# Editing a minibinder against nucleoside 2-deoxyribosyltransferase

The target is a bacterial nucleoside 2-deoxyribosyltransferase.

Target sequence: MKIYVASSWRNTIQPKIVALLRDQDYEVYDFKNPKPGNTGFHWSEIDPNWKQWTPDQFKMNLKHEIALNSFYSDMRALEDCNVCVLVLPCGRSAHLEAGWAIGAGKPTIIFLQDNIEPELMYLMAMFICTDTQDLLSKLAELKNDIRRCRVCGCTDDNACLGGCYWVEEDLCSKCVSVSERDDD

Starting binder: MTAEEIEDFYRNGFARAGSREAKMAVARDALRFVRAGLRAPGITESERGRLKYLRYVVKRELYFLKE

Backbone model:
Amino acid sequence: MKIYVASSWRNTIQPKIVALLRDQDYEVYDFKNPKPGNTGFHWSEIDPNWKQWTPDQFKMNLKHEIALNSFYSDMRALEDCNVCVLVLPCGRSAHLEAGWAIGAGKPTIIFLQDNIEPELMYLMAMFICTDTQDLLSKLAELKNDIRRCRVCGCTDDNACLGGCYWVEEDLCSKCVSVSERDDD
Amino acid sequence: MTAEEIEDFYRNGFARAGSREAKMAVARDALRFVRAGLRAPGITESERGRLKYLRYVVKRELYFLKE
């Protein structure tokens, strides 16, 4: 099961959650370490004075190749995930990611250990988890409910290249000819 | 059933249900119809997207009603 972990750079709980989920054999996207040897996106890679940008400078610098490549890396991982976990506290970008996942129909969990101001729109989340045991319990429930092709492993959220549909409860349209060679 | 027909079934059935148990029954039926629709041959990406979002909404409501 692929998990997208949305949080902020300043969140000290996020690395512990990533490690915890990987210890449970989940495939986890960590925006702080999107691949081996990559320490994530930093605005200072574009301009060391990024904190002083005007709105027009910010708008222009969003078109920089470094920003675009990092954005597409995060969006591909978010599009490919089965579950989104929003680890609070976090900033506006992580909330946009969680909102997108919800709108795409991806189960989304808010993880909250610290006191925060109430937020009405957190009702959009499928679960709000306040400890790691509850988080792992809800993820296990979601994993067991994933509909998966028995041949290629595609899901409702990770269709085959070019798209596919279900022909049986556990068989996609791209795998029909392969399934005819199964032990029946 | 189309995504629109399943959405109408859920919205109208849920609004008319008089108890927690009746609301859960409507939501379970809607989820069954969504899962069947996701198996339908010739499903479009647009139709798939509507069904995936409806599945999210219905499942969240079921979890909320269960406590």
């Amino acid at each position: 099961m692929k998990i997208y972990v949305a949080s902020s750079w300043r969140n000290t709980i996020q690395p512990k959650i990533v490690a915890l989920l990987r210890d449970q054999d989940y495939e986890v996207y960590d925006f702080k370490n999107p691949k081996p040897g990559n320490t994530g996106f930093h605005w200072s890679e574009i301009d060391p004075n990024w904190k002083q940008w005007t709105p027009d400078q910010f708008k222009m610098n969003l078109k920089h190749e470094i920003a675009l490549n990092s954005f597409y890396s995060d969006m591909r991982a978010l599009e490919d995930c089965n579950v989104c976990v929003l680890v609070l506290p976090c900033g506006r970008s992580a909330h946009l990611e969680a909102g997108w996942a919800i709108g795409a129909g991806k189960p989304t969990i808010i993880f909250l250990q610290d006191n925060i101001e109430p937020e009405l729109m957190y009702l959009m989340a499928m679960f709000i988890c306040t400890d790691t045991q509850d988080l792992l319990s809800k993820l296990a429930e979601l994993k067991n409910d994933i509909r998966r092709c028995r041949v290629c492993g595609c899901t409702d959220d990770n269709a085959c290249l070019g798209g596919c549909y279900w022909v049986e409860e556990d068989l996609c349209s791209k795998c029909v000819s392969v399934s005819e060679r199964d032990d029946d | 059933m189309t995504a629109e027909e399943i959405e109408d079934f859920y919205r109208n059935g849920f609004a008319r249900a008089g108890s927690r148990e009746a609301k859960m029954a409507v939501a379970r039926d809607a989820l069954r119809f969504v899962r069947a629709g996701l198996r339908a041959p010739g499903i479009t990406e647009s139709e798939r997207g509507r069904l995936k979002y409806l599945r999210y909404v219905v499942k969240r409501e079921l979890y909320f009603l269960k406590e």

Every structure and outcome here is a computed prediction, with nothing measured in the lab.

## I43V

What happens when the binder's loop residue Ile43 shrinks to valine?

Prediction: The edit is expected to make little difference. Ile43 only grazes target Tyr165, and valine has no lasting contact. The parent, meaning the best design so far, changes only when a mutant improves on it, so Ile43 stays.

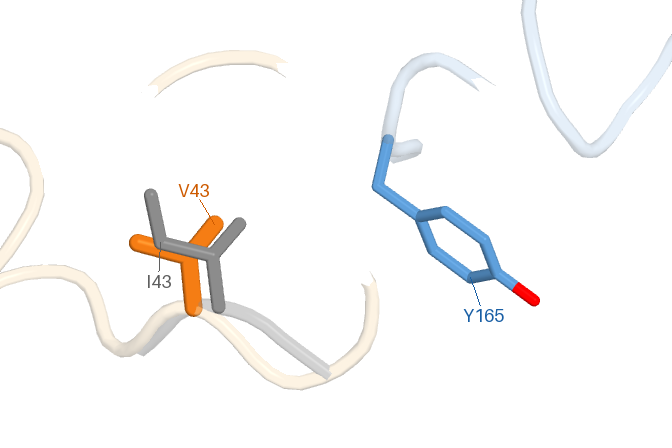
I43V beside target Tyr165, with the old side chain gray, the new one orange and the target blue. Dashes in these pictures mark polar contacts in a single prediction; only those that persist from model to model count as bonds in the text.

## Y53L

How does leucine fare in place of Tyr53, on the binder's third helix?

Prediction: It is expected to hurt. Either side chain rests against target Gly103, so the contacts do not explain the loss.

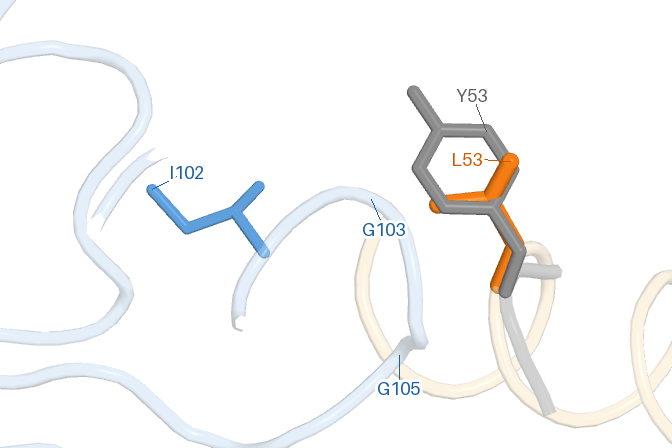
Y53L with target Ile102, Gly103 and Gly105.

## Y56H

What if Tyr56, a turn further along, becomes histidine?

Prediction: This is expected to hurt badly. Tyrosine lies against target Ile102, Gly105, Lys106, Pro107 and Met126, and hydrogen-bonds to the backbone of Met124 and Met126. The mutant cannot be placed reliably on the target, perhaps because a smaller, more polar ring cannot span this patch.

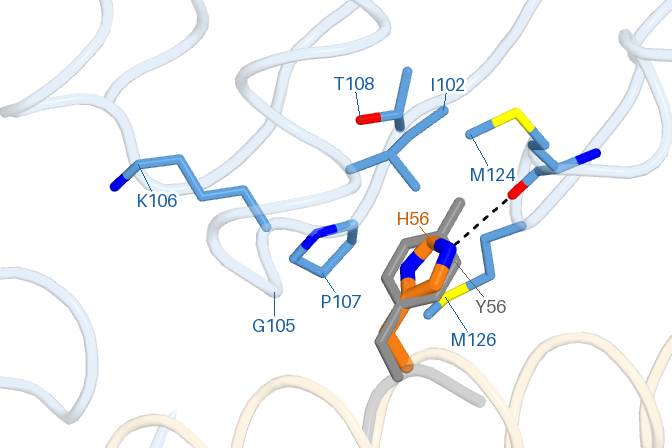
Y56H among target residues including Ile102, Pro107, Met124 and Met126.

## F64R

What does arginine do in place of Phe64, near the end of the same helix?

Prediction: It is expected to help, and F64R joins the parent. Phenylalanine has no steady partner, whereas arginine hydrogen-bonds to the backbone of target Leu123 and Ala125. Its long reach and hydrogen-bond donors probably suit these carbonyls, outweighing the contacts that binder Arg39 and Lys52 lose.

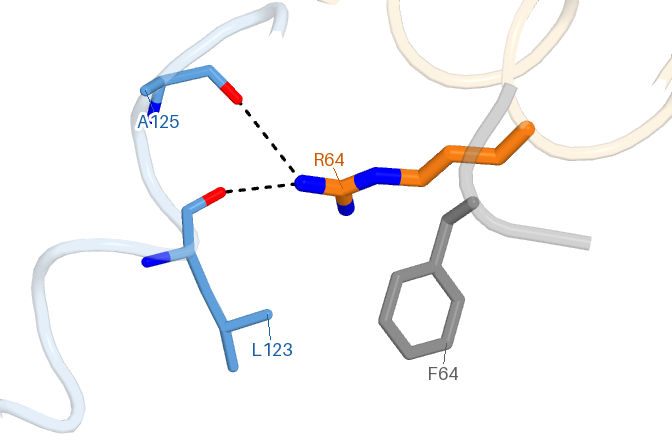
F64R with target Leu123 and Ala125.

## R60K

Does it matter if the binder's nearby Arg60 becomes lysine?

Prediction: The swap is expected to hurt. The charge remains, but the backbone hydrogen bond moves from target Met124 to Leu123, and binder Arg64 loses its bonds to Leu123 and Ala125. Lysine may be competing with its neighbor for the same stretch of backbone.

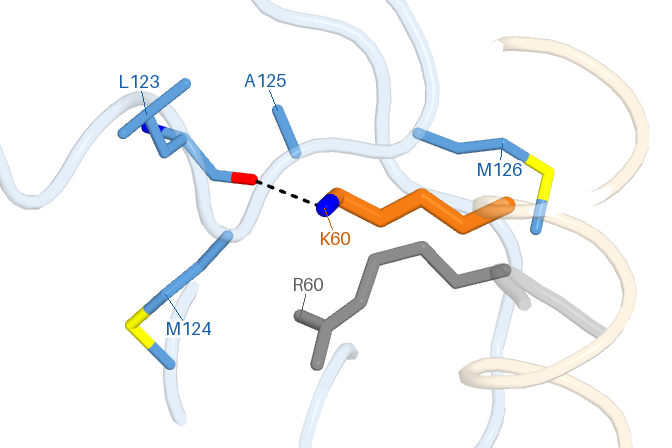
R60K alongside target Leu123 through Met126.

## Y56F

What comes of removing the hydroxyl from binder Tyr56?

Prediction: Phenylalanine is expected to hurt. The ring keeps its packing, but the hydrogen bonds to the backbone of target Met124 and Met126 disappear. This suggests that the hydroxyl anchors the ring, while the milder loss than with histidine suggests that packing matters too.

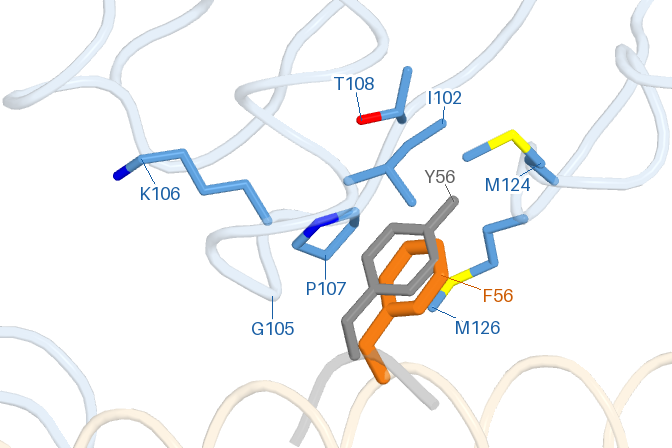
Y56F among target residues including Pro107, Met124 and Met126.

## R55L

And if the adjacent Arg55 becomes leucine?

Prediction: The edit is expected to hurt. Arginine forms a salt bridge with target Asp157, while the shorter, uncharged leucine finds no regular partner. Losing that charge pair is the likely cost, despite new backbone bonds from binder Arg48 and Lys52.

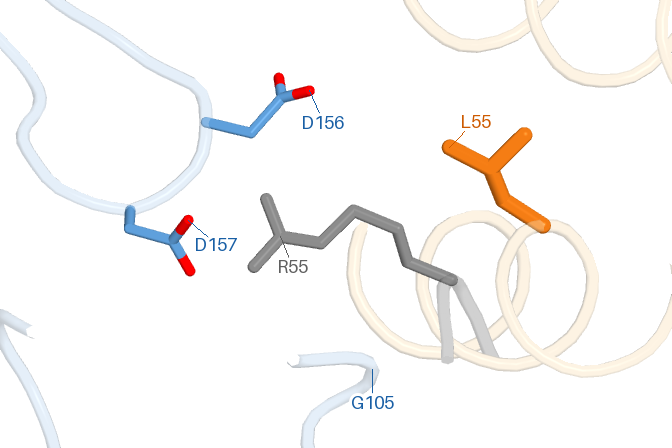
R55L with target Gly105, Asp156 and Asp157.

## Y53F and R60K

How do phenylalanine at 53 and lysine at 60 behave together on the binder's third helix?

Prediction: The pair is expected to hurt. Phe53 preserves the parent's packing against target Ile102 and Gly103. Lys60 again bonds to target Leu123 while binder Arg64 loses its backbone bonds. R60K could account for the decline, but Y53F is not tested alone.

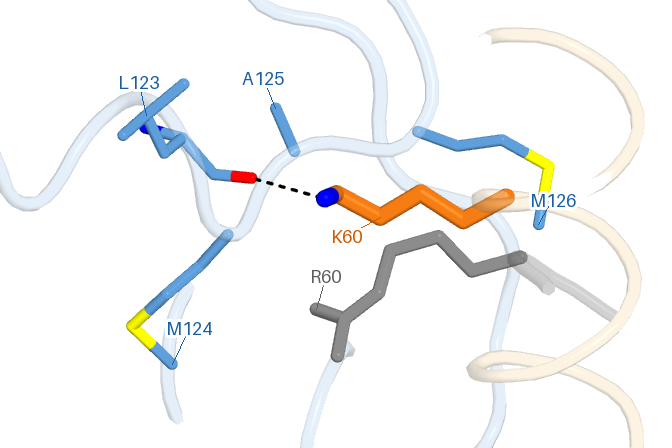
R60K from the double mutant, with target Leu123 through Met126.

## A3V and G49K

What about valine for Ala3 in the binder's first helix, plus lysine for Gly49 in its third?

Prediction: Together they are expected to help, and both are carried forward. Neither position holds a target contact before or after. Binder Arg64 gains packing against target Leu123, and binder Arg60 loses it against target Met124, which explains little. Replacing a flexible glycine might steady the helix, but neither edit can be credited separately.

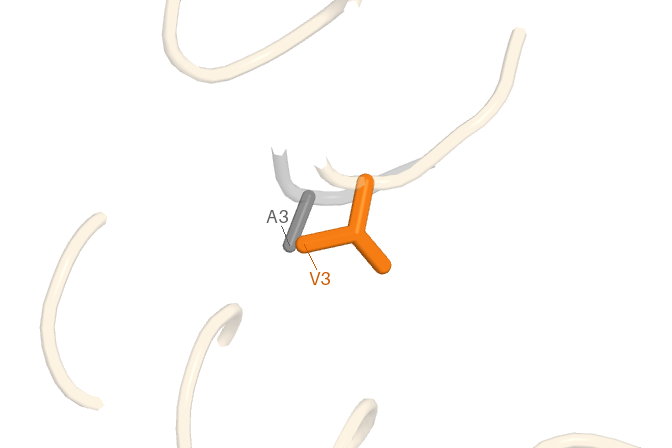
A3V with the old binder laid onto the new pose and no target residue close enough to draw.

## E4Q

What is the effect of turning Glu4, in the binder's first helix, into glutamine?

Prediction: No real change is expected, so the parent keeps Glu4. Neither residue engages the target, which may be why the charge matters little.

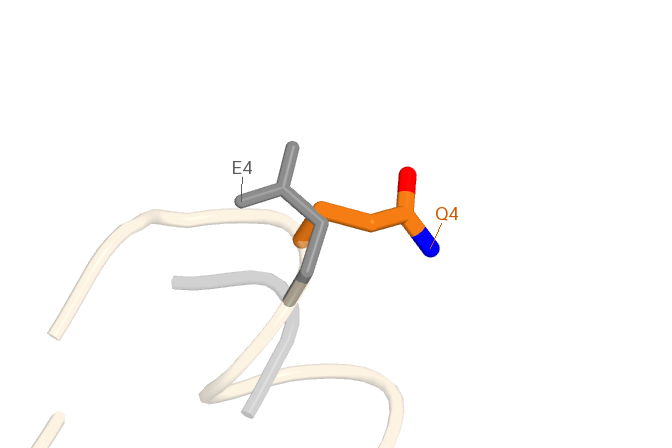
E4Q, with no target residue near enough to show.

## R64E

What happens when glutamate reverses the charge at binder position 64?

Prediction: It is expected to hurt severely. The hydrogen bonds to target Leu123 and Ala125 vanish, along with packing against Leu123. Glutamate cannot donate hydrogen bonds to backbone carbonyls and may be repelled by them.

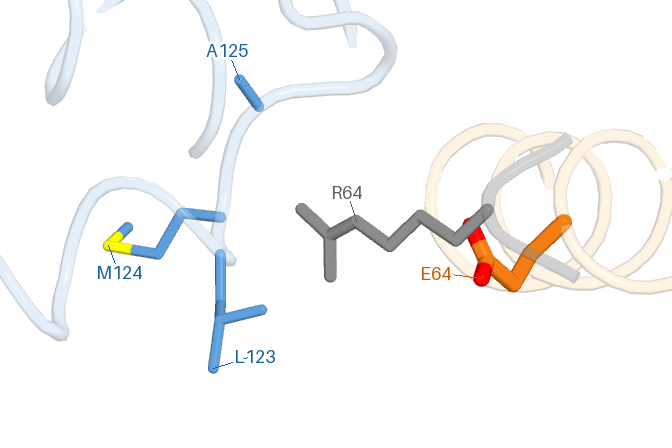
R64E with target Leu123, Met124 and Ala125.

## L38V and R64A

How does the binder respond to valine at 38, in its second helix, together with alanine at 64?

Prediction: These edits are expected to hurt. Val38 settles against target Asp156, which leucine only brushes, but Ala64 loses arginine's hold on the target backbone. The salt bridge from binder Arg35 to target Asp145 also goes. Losing Arg64 is a plausible cause, though this mutant does not isolate it.

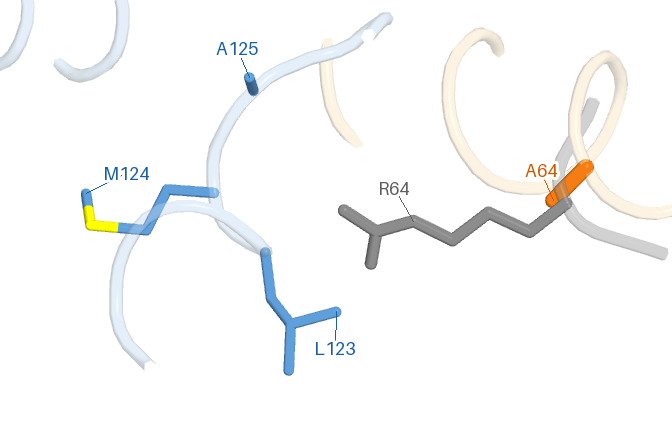
R64A with target Leu123, Met124 and Ala125.

## R35S

What if Arg35, in the binder's second helix, becomes serine?

Prediction: Serine is expected to help, and this mutant becomes the parent. A salt bridge to target Asp145 gives way to hydrogen bonds with target Asp156 and Trp166. Binder Lys59 also loses Asp145, but binder Arg39 gains a salt bridge to target Asp156 and a backbone-to-backbone bond with Cys164. The small side chain may let the helix nestle against this target loop.

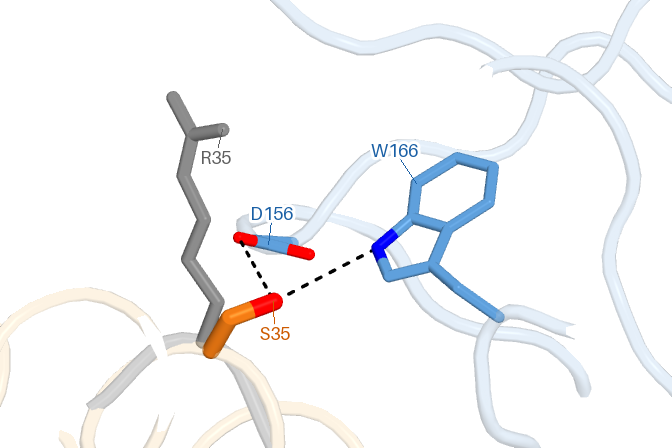
R35S with target Asp156 and Trp166, the old binder laid onto the new pose.

## R39M

How does methionine do in place of Arg39, one turn along that helix?

Prediction: It is expected to hurt. Arginine lies along the target loop, pairing with Asp156 and bonding to the Thr155 backbone. Methionine only packs against target Trp166 and Glu168, and binder Ser35 loses its bonds to Asp156 and Trp166. Arginine's charged tip seems to organize this network.

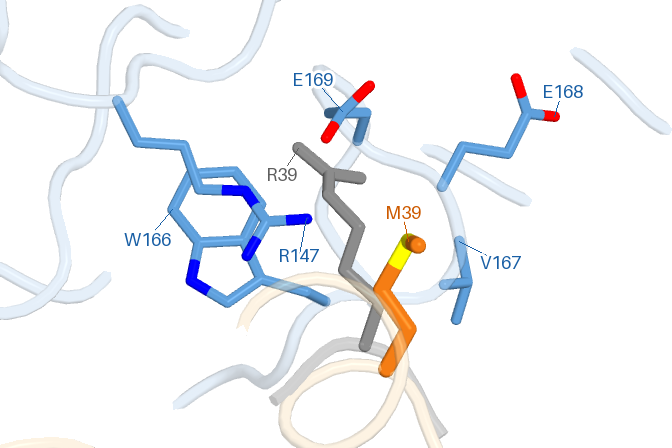
R39M with target residues including Arg147, Trp166 and Glu168, the old binder laid onto the new pose.

## R39W

And tryptophan at the same position?

Prediction: This too is expected to hurt. The ring packs broadly against the target loop and bonds to the Asp156 backbone, but the salt bridge is gone, as is binder Ser35's bond to target Trp166. Bulk apparently cannot replace the charge.

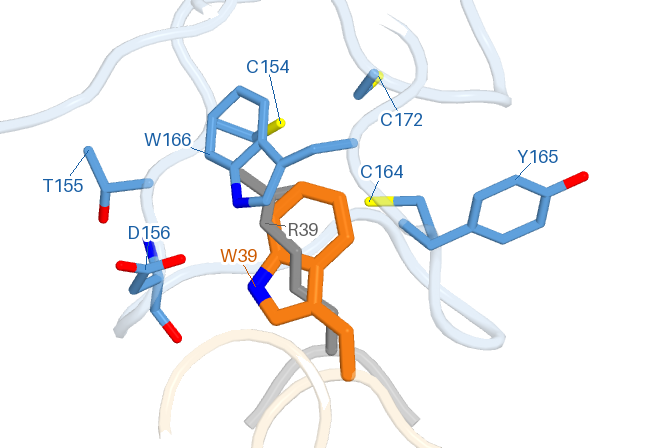
R39W among target residues including Asp156, Cys164 and Trp166.

## P41E and Y56K

What follows from changing the binder's loop residue Pro41 to glutamate and its Tyr56 to lysine?

Prediction: The combination is expected to hurt greatly. In the parent, Pro41 touches target Gly163 and Tyr56 covers the patch around target Pro107. No dependable arrangement emerges for the mutant. The other edits at 56 make the missing tyrosine a suspect, but P41E may contribute.

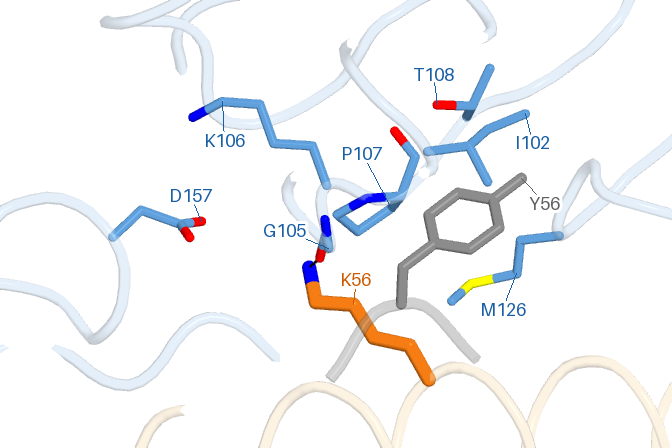
Y56K among target residues including Ile102, Pro107, Met126 and Asp157.

## S35N

What does asparagine do in place of the binder's Ser35?

Prediction: The edit is expected to hurt. Asparagine merely skims target Arg147, giving up serine's bonds to Asp156 and Trp166, and binder Arg39 loses its bond to target Thr155. Like arginine, it may be too large for the close fit.

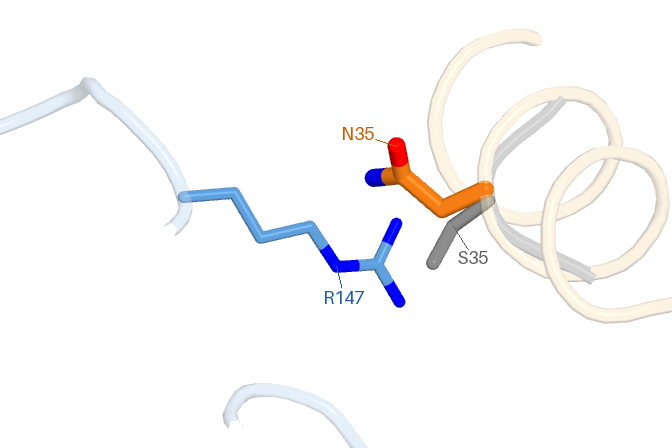
S35N with target Arg147, the old binder laid onto the new pose.

## The final design: A3V, R35S, G49K and F64R

The best design comes from the R35S step. Its interface is confidently modelled and predicted to be far better than the starting one.

Final sequence: MTVEEIEDFYRNGFARAGSREAKMAVARDALRFVSAGLRAPGITESERKRLKYLRYVVKRELYRLKE

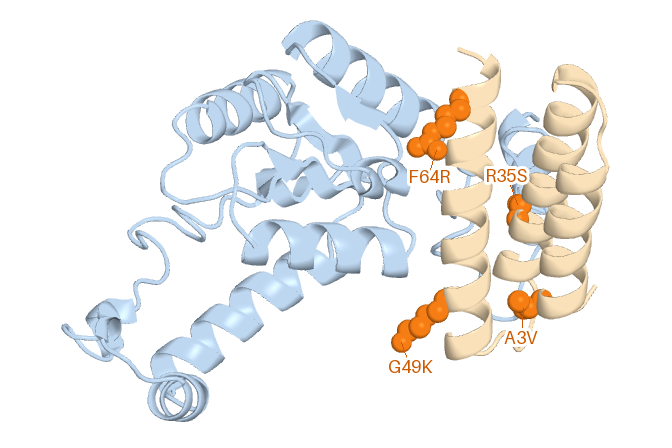
The final complex, with the target pale blue, the binder pale orange and the side chains changed by A3V, R35S, G49K and F64R as orange spheres.

## What this target wants

On the binder's third helix, the predictions favor side chains that hydrogen-bond to the target backbone from Leu123 to Met126: tyrosine at 56, for both ring and hydroxyl, and arginines at 60 and 64. They also favor Arg55 opposite target Asp157, and tyrosine over leucine at 53. Binder Tyr63 packs against target Met126 and Phe127, though no edit tests it.

On the second helix, they favor a small, polar serine at 35 and arginine at 39, meeting the target loop at Asp156 and Trp166. Binder Val3 and Lys49 are favored as a pair, without steady contacts of their own.

The predictions argue against replacing Tyr56, placing an acid at 64, making 39 or 55 hydrophobic, enlarging 35, or treating lysine as equivalent to arginine at 60.